Changing a minibinder against a bacterial Fic family protein

The target is a bacterial Fic family protein.

Target sequence: MRKAIEYDLEQERSFDYSKVDRNGLVNHIAQFVSGLWQIHPFGEGNTRTTAVFTILYLRSMGFDVTNDLFAKHSWYFRNALVRANYQNVQKGIMRNSEYLERFFRNLILGETNELRNRYMVVNAPEGLVAELVRPVNRTSTEQLAIQVTEQVRSVGII

Starting binder: QDRFDRLPQSFLDLIVFAALESSGLSPAAVDALASSLSAETKAMFRAIPRDDDDDDDDDDAFQ

Co-folded model of the target and the binder:
Amino acid sequence: MRKAIEYDLEQERSFDYSKVDRNGLVNHIAQFVSGLWQIHPFGEGNTRTTAVFTILYLRSMGFDVTNDLFAKHSWYFRNALVRANYQNVQKGIMRNSEYLERFFRNLILGETNELRNRYMVVNAPEGLVAELVRPVNRTSTEQLAIQVTEQVRSVGII
Amino acid sequence: QDRFDRLPQSFLDLIVFAALESSGLSPAAVDALASSLSAETKAMFRAIPRDDDDDDDDDDAFQ
């Protein structure tokens, strides 16, 4: 875990923000933040840790960002992180940071885009909602599945 | 750059704080053990709903 964090932060240190426009800024932040989030697949508070770190990092770069969007749309942010890291080559589904970028356009650029979980559909029937909400990649899927199973057991359903 | 030298530790400090928040320790004990984090930083973390909190009544909720 520590070595992966150090690797990602070293790559970030080399990034030249003077070479990107607003779209490039948003795309890069989405890739950096989703990569950090994925390193921490088994810890409680991974999404909250990532959110607070993102605020501190963006502030260190001079952006005037607050906690409000993360507190109000925490479920959207988590699902956008999952979608950015989800890939299924056999189904032709690629990683897609579009929804996470939408979040960051509101946060960083002050846009007022709608942040709706149902926008993260992958051209499938209603069962896709469960697929997008529940991570299906290797590590994030296992952590969320464990959390759901533990909740179900605690109430005696299984 | 000095800020980049501290970034790995800043992220690790937040991970430790998240673990302490889940540990059953009192809030005062957690605050004392996580003294490297500002009061604002701790407050921001605590204001974001936990991952296991599914009670989101926004029109964006799938359930």

Every structure and binding outcome here is computed; none has been measured.

1. Hypothetically, would L7Q with D60M make the starting binder worse or better? L7, in its first helix, rests against target F53 and Y57, while D60, in its acidic tail, grazes target H73 and N117. Result: neither, by prediction, so the starting design remains the incumbent. The binder shifts, Q7 keeps both aromatic neighbors and adds target L9, and M60 finds no lasting partner. Glutamine may be long enough to stand in for leucine here.

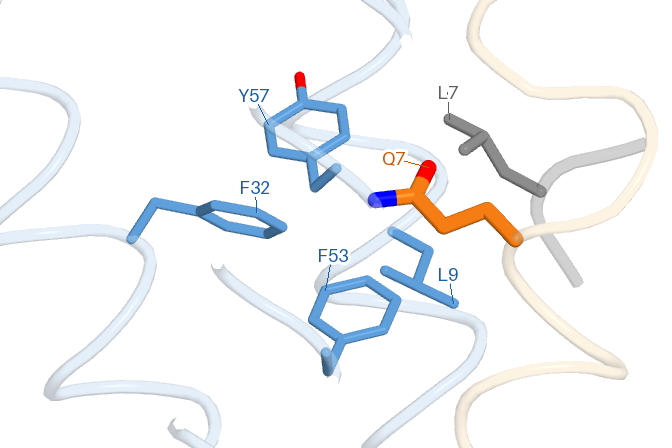
L7Q beside target L9, F32, F53 and Y57, with the old side chain gray, the new one orange and target residues blue. Throughout, dashed lines are the polar contacts of just the one model drawn; the text goes by what most predictions agree on, which may be fewer bonds.

2. What's the binding verdict on L12Q with F62M? First-helix L12 lies against target R2, and F62, in the tail, has no consistent contact. Result: indifferent, with no real change predicted, and the incumbent stays. Q12 only brushes target R2, and M62 is as unattached as its predecessor. Neither original side chain seems to contribute much.

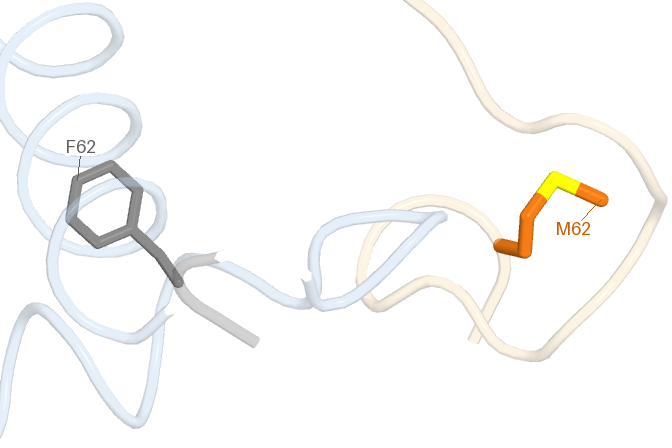
F62M, with the old binder overlaid on the new model and no target residue near enough to draw.

3. Do F4W and P8K push affinity up or down? Both are in the first helix, where F4 meets target E12 and R13, and P8 meets target L9. Result: predicted affinity goes far up, making this the incumbent. W4 keeps the old neighbors, adds target L9 and Y57, and hydrogen-bonds to that leucine's backbone. K8 stays against target L9 and forms a salt bridge with target E6. Tryptophan offers a broader ring and a hydrogen-bond donor, and replacing proline may steady the helix, but the two changes cannot be credited separately.

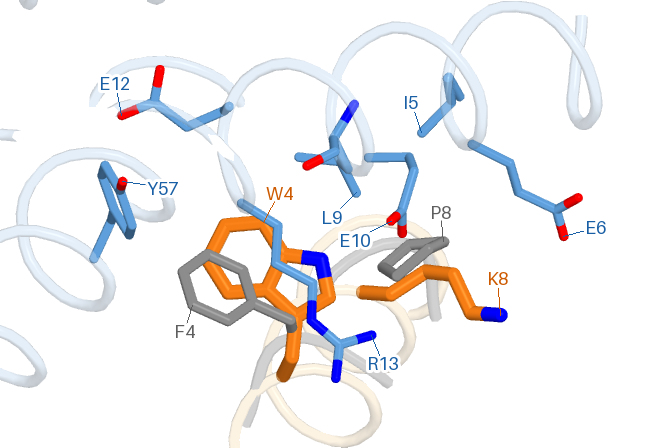
F4W and P8K with target E6, L9, E12, R13 and Y57.

4. Would F11Y with A47P weaken binding or strengthen it? First-helix F11 sits among target I5, L36, T49 and F53, while A47, at the end of the third helix, skims target N67 and A71. Result: predicted binding is far weaker, and both changes are dropped. Y11 keeps the same neighbors, but P47 loses touch and the binder moves. Nearby, binder M44 loses its backbone hydrogen bond to target N67, and binder I48 and P49 leave target F70 and S74. Proline may distort this stretch, though a hydroxyl in the greasy site around position 11 could also hurt.

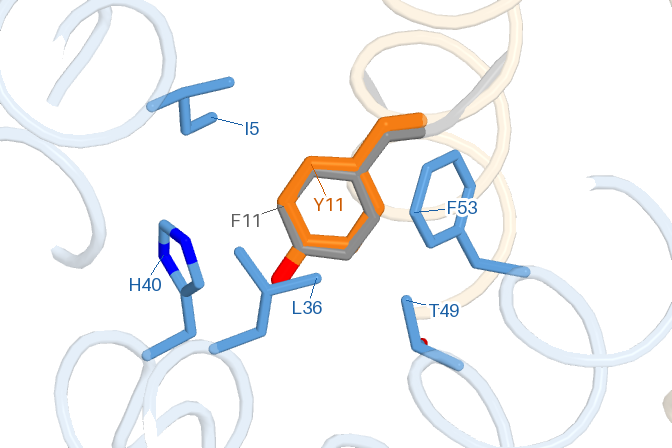
F11Y among target I5, L36, T49 and F53, with the old binder superimposed.

5. What's the verdict on F11S with L12Y? F11 occupies that same largely hydrophobic site, and L12 now only grazes target R2 and I5. Result: no real change in predicted binding, so the incumbent holds. S11 retains only target F53, while Y12 lies against target R2 and E6 and hydrogen-bonds to the glutamate. The tyrosine may offset the lost ring, or F11 may matter less than its contacts suggest.

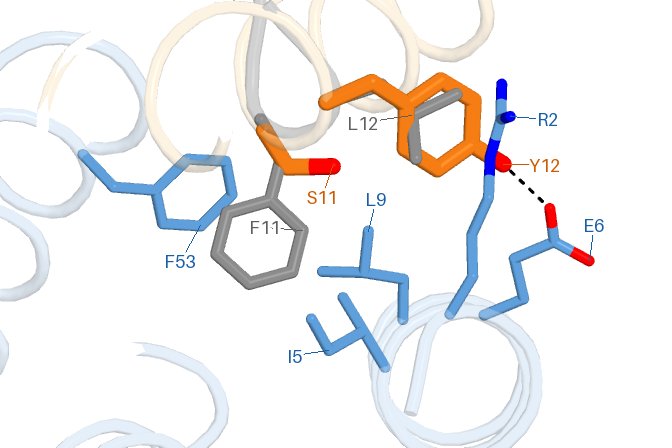
F11S and L12Y near target R2, I5, E6 and F53, with the old binder overlaid.

6. Which way do I15Y and P49L move affinity? First-helix I15 lightly touches target I5, H40 and T49. P49, in the loop after the third helix, rests on target A71 and S74. Result: down, by prediction, and neither is kept. Y15 reaches target M1 and F42, and L49 meets target T47, R48, S74 and W75. Yet the binder shifts, and its M44 again loses the backbone hydrogen bond to target N67. Proline's rigidity may hold the loop in a way that extra contacts cannot replace.

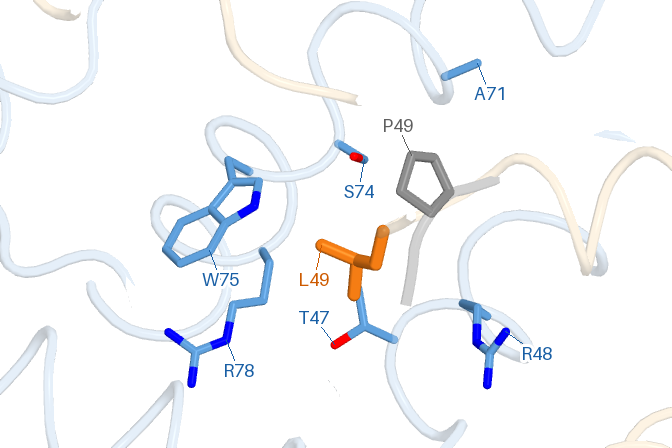
P49L with target T47, R48, A71, S74 and W75.

7. Hypothetically, would F45S with D55Y make binding worse or better? Third-helix F45 covers target R48, T49 and V52, while D55, in the tail, is in slight contact with target R138. Result: neither in the prediction, leaving the incumbent in place. S45 makes a backbone hydrogen bond with target R48, Y55 settles against target W75, and binder E21 gains a salt bridge to target R48. These gains may make up for the missing phenyl ring.

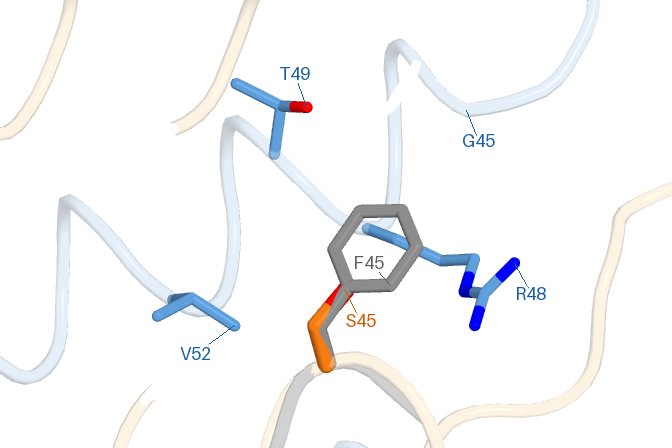
F45S beside target G45, R48, T49 and V52.

8. What's the binding verdict on S10L with D55G? First-helix S10 just reaches target L56, and D55 grazes target R138. Result: favorable, with stronger predicted binding, and this becomes the incumbent. L10 nestles against target F53 and L56, while G55 merely brushes target W75. As the binder resettles, its L12, L14 and I15 engage target I5, T49 and M1, respectively. Leucine on a hydrophobic patch is the likelier explanation, although a more flexible, less acidic tail could contribute.

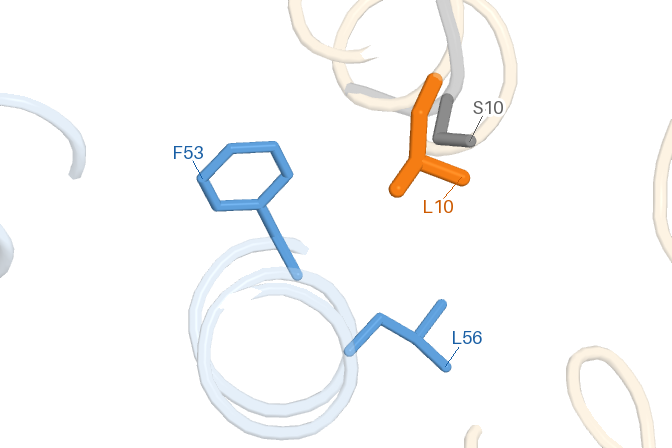
S10L next to target F53 and L56.

9. Do S22D and D59N send affinity up or down? First-helix S22 hydrogen-bonds to target E44, and D59, in the tail, hydrogen-bonds to target N117. Result: neither direction, the prediction suggests, so the incumbent stands. D22 puts a negative charge beside target E44, and N59 has no stable partner. Both look costly, and the contacts do not explain why they are tolerated.

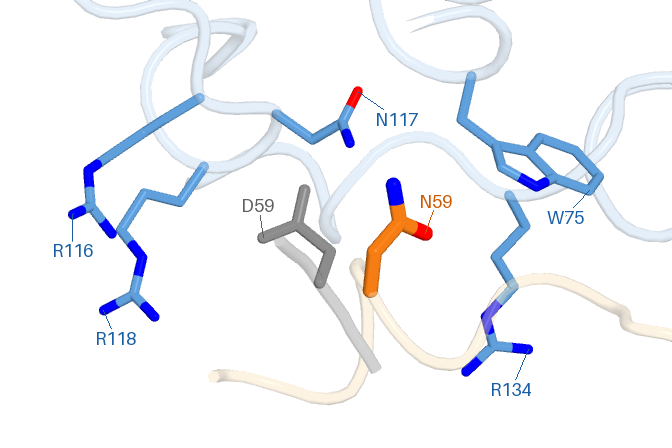
D59N near target W75, R116, N117 and R118.

10. Would I48W with D59M help or hinder binding? I48, just past the third helix, fits against target R48, N67 and F70, while D59 bonds to target N117. Result: predicted binding is much worse, and the pair is discarded. W48 spreads across target T47, R48, A51, F70, S74 and F77, and M59 only skims target W75. The binder moves, and its R50 loses a salt bridge to target E44. Since design 9 tolerated losing the D59 bonds, tryptophan's bulk is the likelier cause.

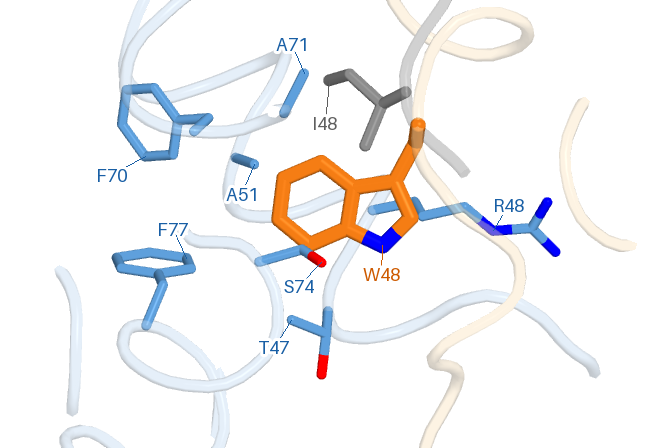
I48W among target T47, R48, A51, F70, S74 and F77.

11. What's the verdict on F11W with F45Y? F11 contacts target I5, L36, T49 and F53, and F45 contacts target R48, T49 and V52. Result: indifferent, with predicted binding about level, and the incumbent is retained. W11 keeps all its neighbors, while Y45 keeps target R48 and V52. Both sites appear to accept a larger aromatic without rewarding it.

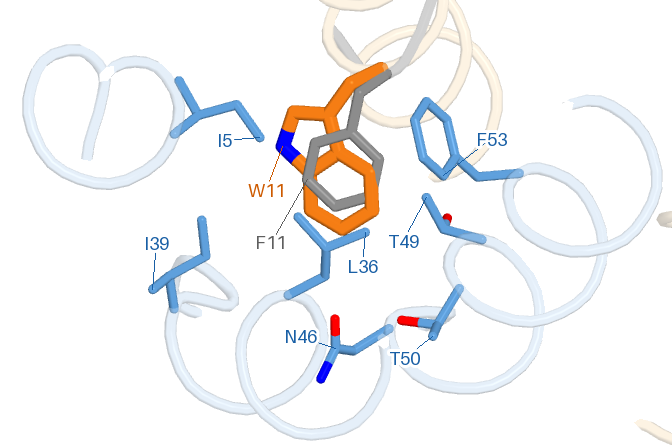
F11W surrounded by target I5, L36, T49 and F53.

12. Do R3Y and I15A raise affinity or lower it? In the first helix, R3 hydrogen-bonds to target S60, and I15 leans on target M1. Result: neither, as modelled, so nothing is carried forward. Y3 preserves the bond to target S60, and A15 has only faint contact with target F42 and T49. Position 3 may not need a charge, nor position 15 much bulk.

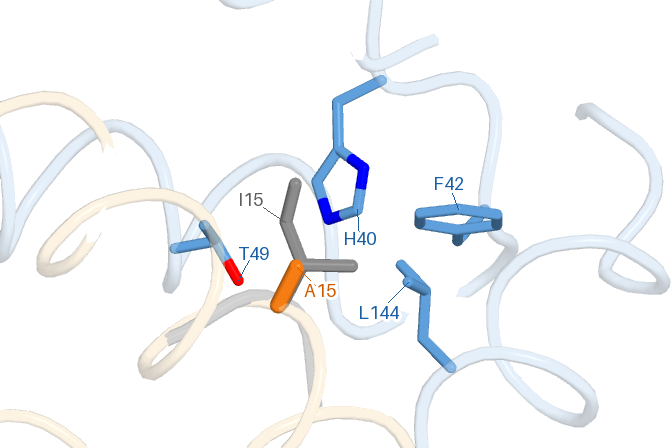
I15A near target H40, F42 and T49, with the old binder superimposed.

13. Hypothetically, would F45K with F62L make this binder worse or better? F45 lies over target R48, T49 and V52, while F62 has no regular partner. Result: far worse in predicted binding, and the incumbent stays. K45 hydrogen-bonds with target R48 and T49, and L62 remains free. The binder shifts, breaking the salt bridge from its K8 to target E6. Position 62 tolerated a change earlier, so suspicion falls on placing a positive charge beside target R48 and hydrophobic V52.

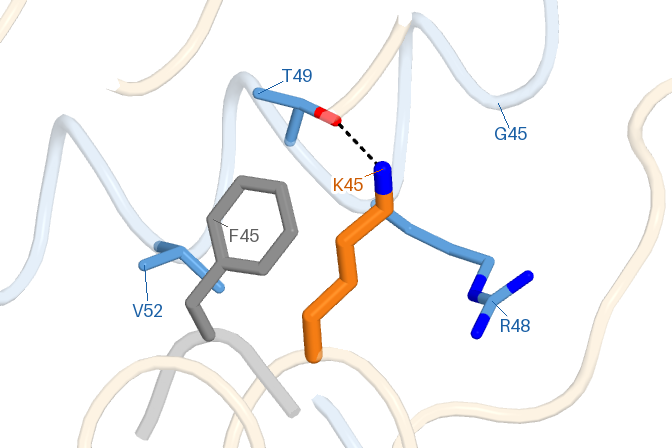
F45K with target G45, R48, T49 and V52.

14. What's the binding verdict on D51L with D60Y? In the tail, D51 skirts target G45, N46, T47 and R78, and D60 now has no persistent contact. Result: no real change is predicted, and neither is adopted. L51 lies against target S74, W75 and R78, Y60 grazes target N79, and binder F62 finds target V82 and Y86. Contacts from a probably mobile tail may be worth little.

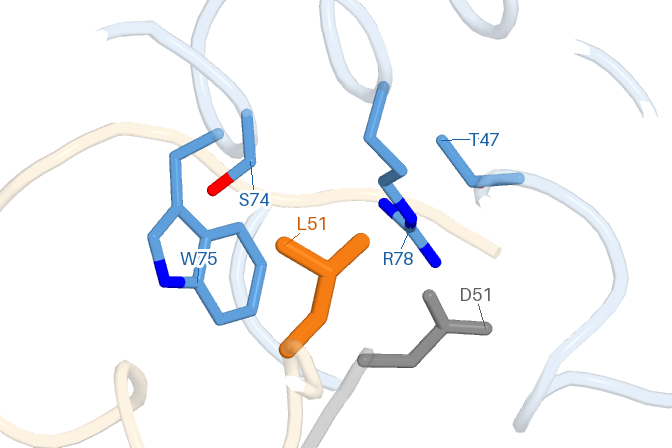
D51L beside target T47, S74, W75 and R78, with the old binder overlaid.

15. Which way do S22A and D56A push affinity? S22 hydrogen-bonds to target E44, while D56, in the tail, brushes target W75 and N117. Result: neither way, it seems from the prediction, and the incumbent holds. A22 still touches target E44 without the bond, and A56 stays loosely near target W75. Together with design 9, this suggests the serine's hydrogen bond is dispensable.

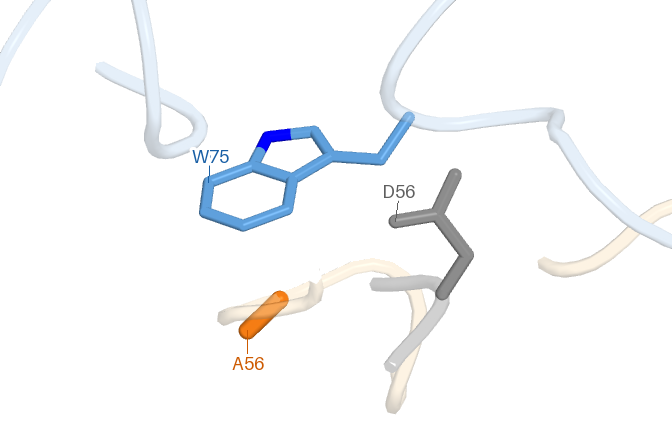
D56A near target W75.

16. Would L14Q with A47G weaken binding or strengthen it? First-helix L14 sits against target T49, V52 and F53, and A47 lightly touches target N67 and A71. Result: predicted binding is far weaker, so both are dropped. Q14 stays by target V52 and F53 and hydrogen-bonds to the backbone of target T49, while G47 keeps alanine's faint contacts. The binder moves, separating its K8 from target E6 and its L10 from target F53. An amide may suit this hydrophobic patch poorly, and glycine may loosen the third helix.

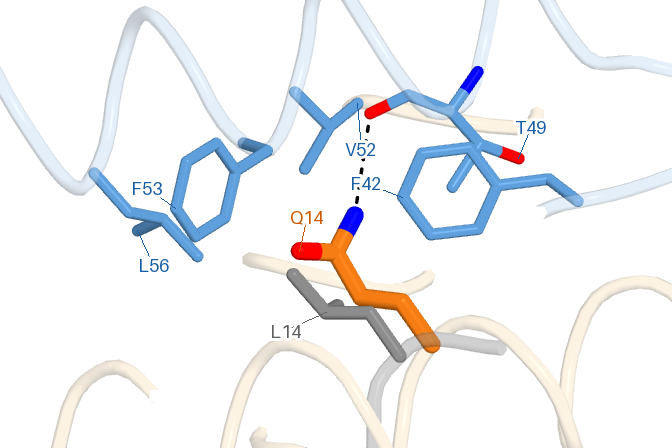
L14Q with target T49, V52, F53 and L56.

17. What's the verdict on K8R with L10R? K8 touches target L9 and forms a salt bridge with target E6, while L10 covers target F53 and L56. Result: unfavorable, with weaker predicted binding, and the incumbent remains. R8 keeps target L9 but loses the salt bridge despite having the same charge. R10 keeps only target L56, where a charged group is probably a poor substitute for leucine. Either loss could be responsible.

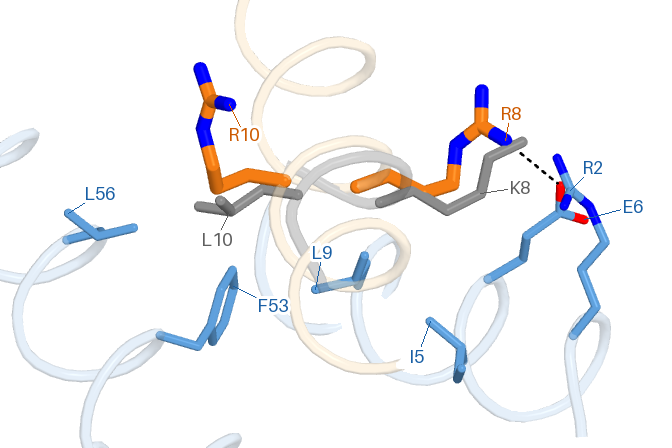
K8R and L10R near target E6, L9, F53 and L56.

18. Do L12M and I48M move affinity up or down? L12 rests on target I5, and I48 on target R48, N67 and F70. Result: predicted affinity goes down, and neither is kept. M12 holds the same contact. M48 trades target N67 for A51 and V52, and binder M44 loses its backbone hydrogen bond to that asparagine. Position 12 has tolerated other changes, so this hints that isoleucine's compact, branched shape matters at 48.

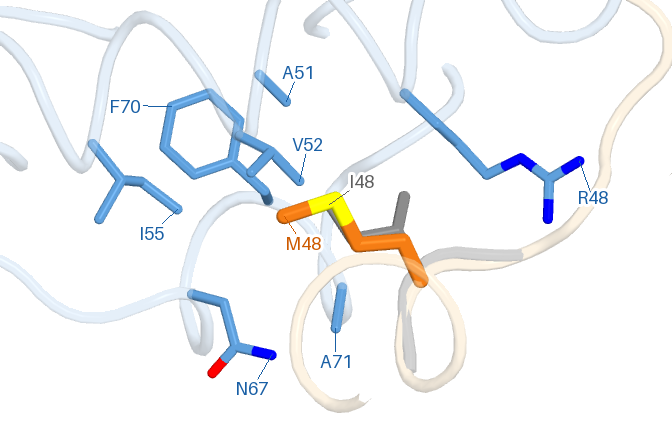
I48M among target R48, A51, V52, N67 and F70.

19. Hypothetically, would L7V with F45E make binding worse or better? L7 touches target F53 and Y57, and F45 touches target R48, T49 and V52. Result: far worse by prediction, and the incumbent stays. The shorter V7 loses target Y57. E45 forms a salt bridge with target R48 but gives up target T49, and the binder shifts. With serine and tyrosine tolerated at 45 but neither lysine nor glutamate faring well, charge of either sign may be costly beside target V52, although valine could share the blame.

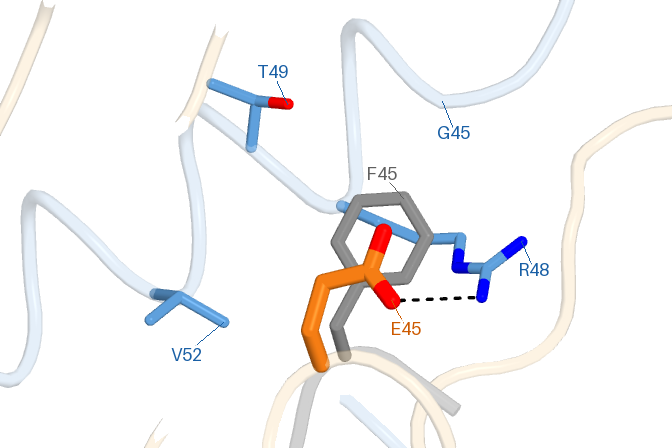
F45E beside target G45, R48, T49 and V52.

The best overall is design 8, which carries F4W, P8K, S10L and D55G. It has a confidently modelled interface and is predicted to bind far better than the starting design.

Final binder: QDRWDRLKQLFLDLIVFAALESSGLSPAAVDALASSLSAETKAMFRAIPRDDDDGDDDDDAFQ

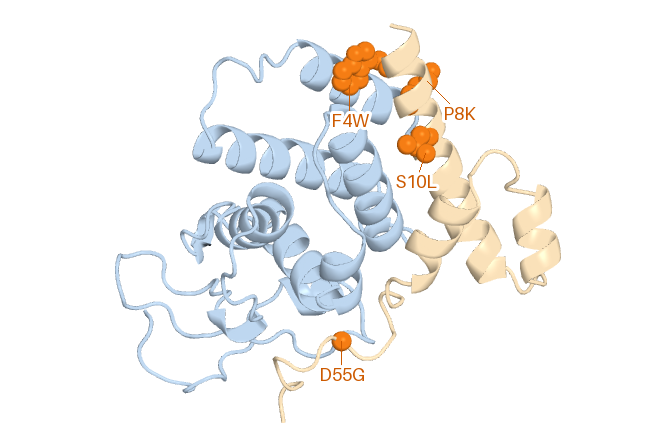
The final complex, with the target pale blue, the binder pale orange and side chains that differ from the start as orange spheres.

What does this target want? Because the changes came in pairs, each preference is an inference. Along the binder's first helix, the predictions favor tryptophan at 4 against target L9, E12, R13 and Y57, lysine at 8 within reach of target E6, and leucines at 10 and 14 over target V52, F53 and L56. Position 7 seems to need enough length to reach target Y57. Phenylalanine or tryptophan suits 11, though serine passes when paired with tyrosine at 12.

Around the binder's third helix, the predictions favor an uncharged residue at 45, alanine at 47, isoleucine at 48 and proline at 49, with M44 keeping its backbone hydrogen bond to target N67. Binder positions 3, 12, 22 and much of the acidic tail appear forgiving.

The predictions argue against charge at binder positions 10 and 45, a polar residue at 14, proline or glycine at 47, and bulkier or longer side chains at 48, even when these bring new contacts.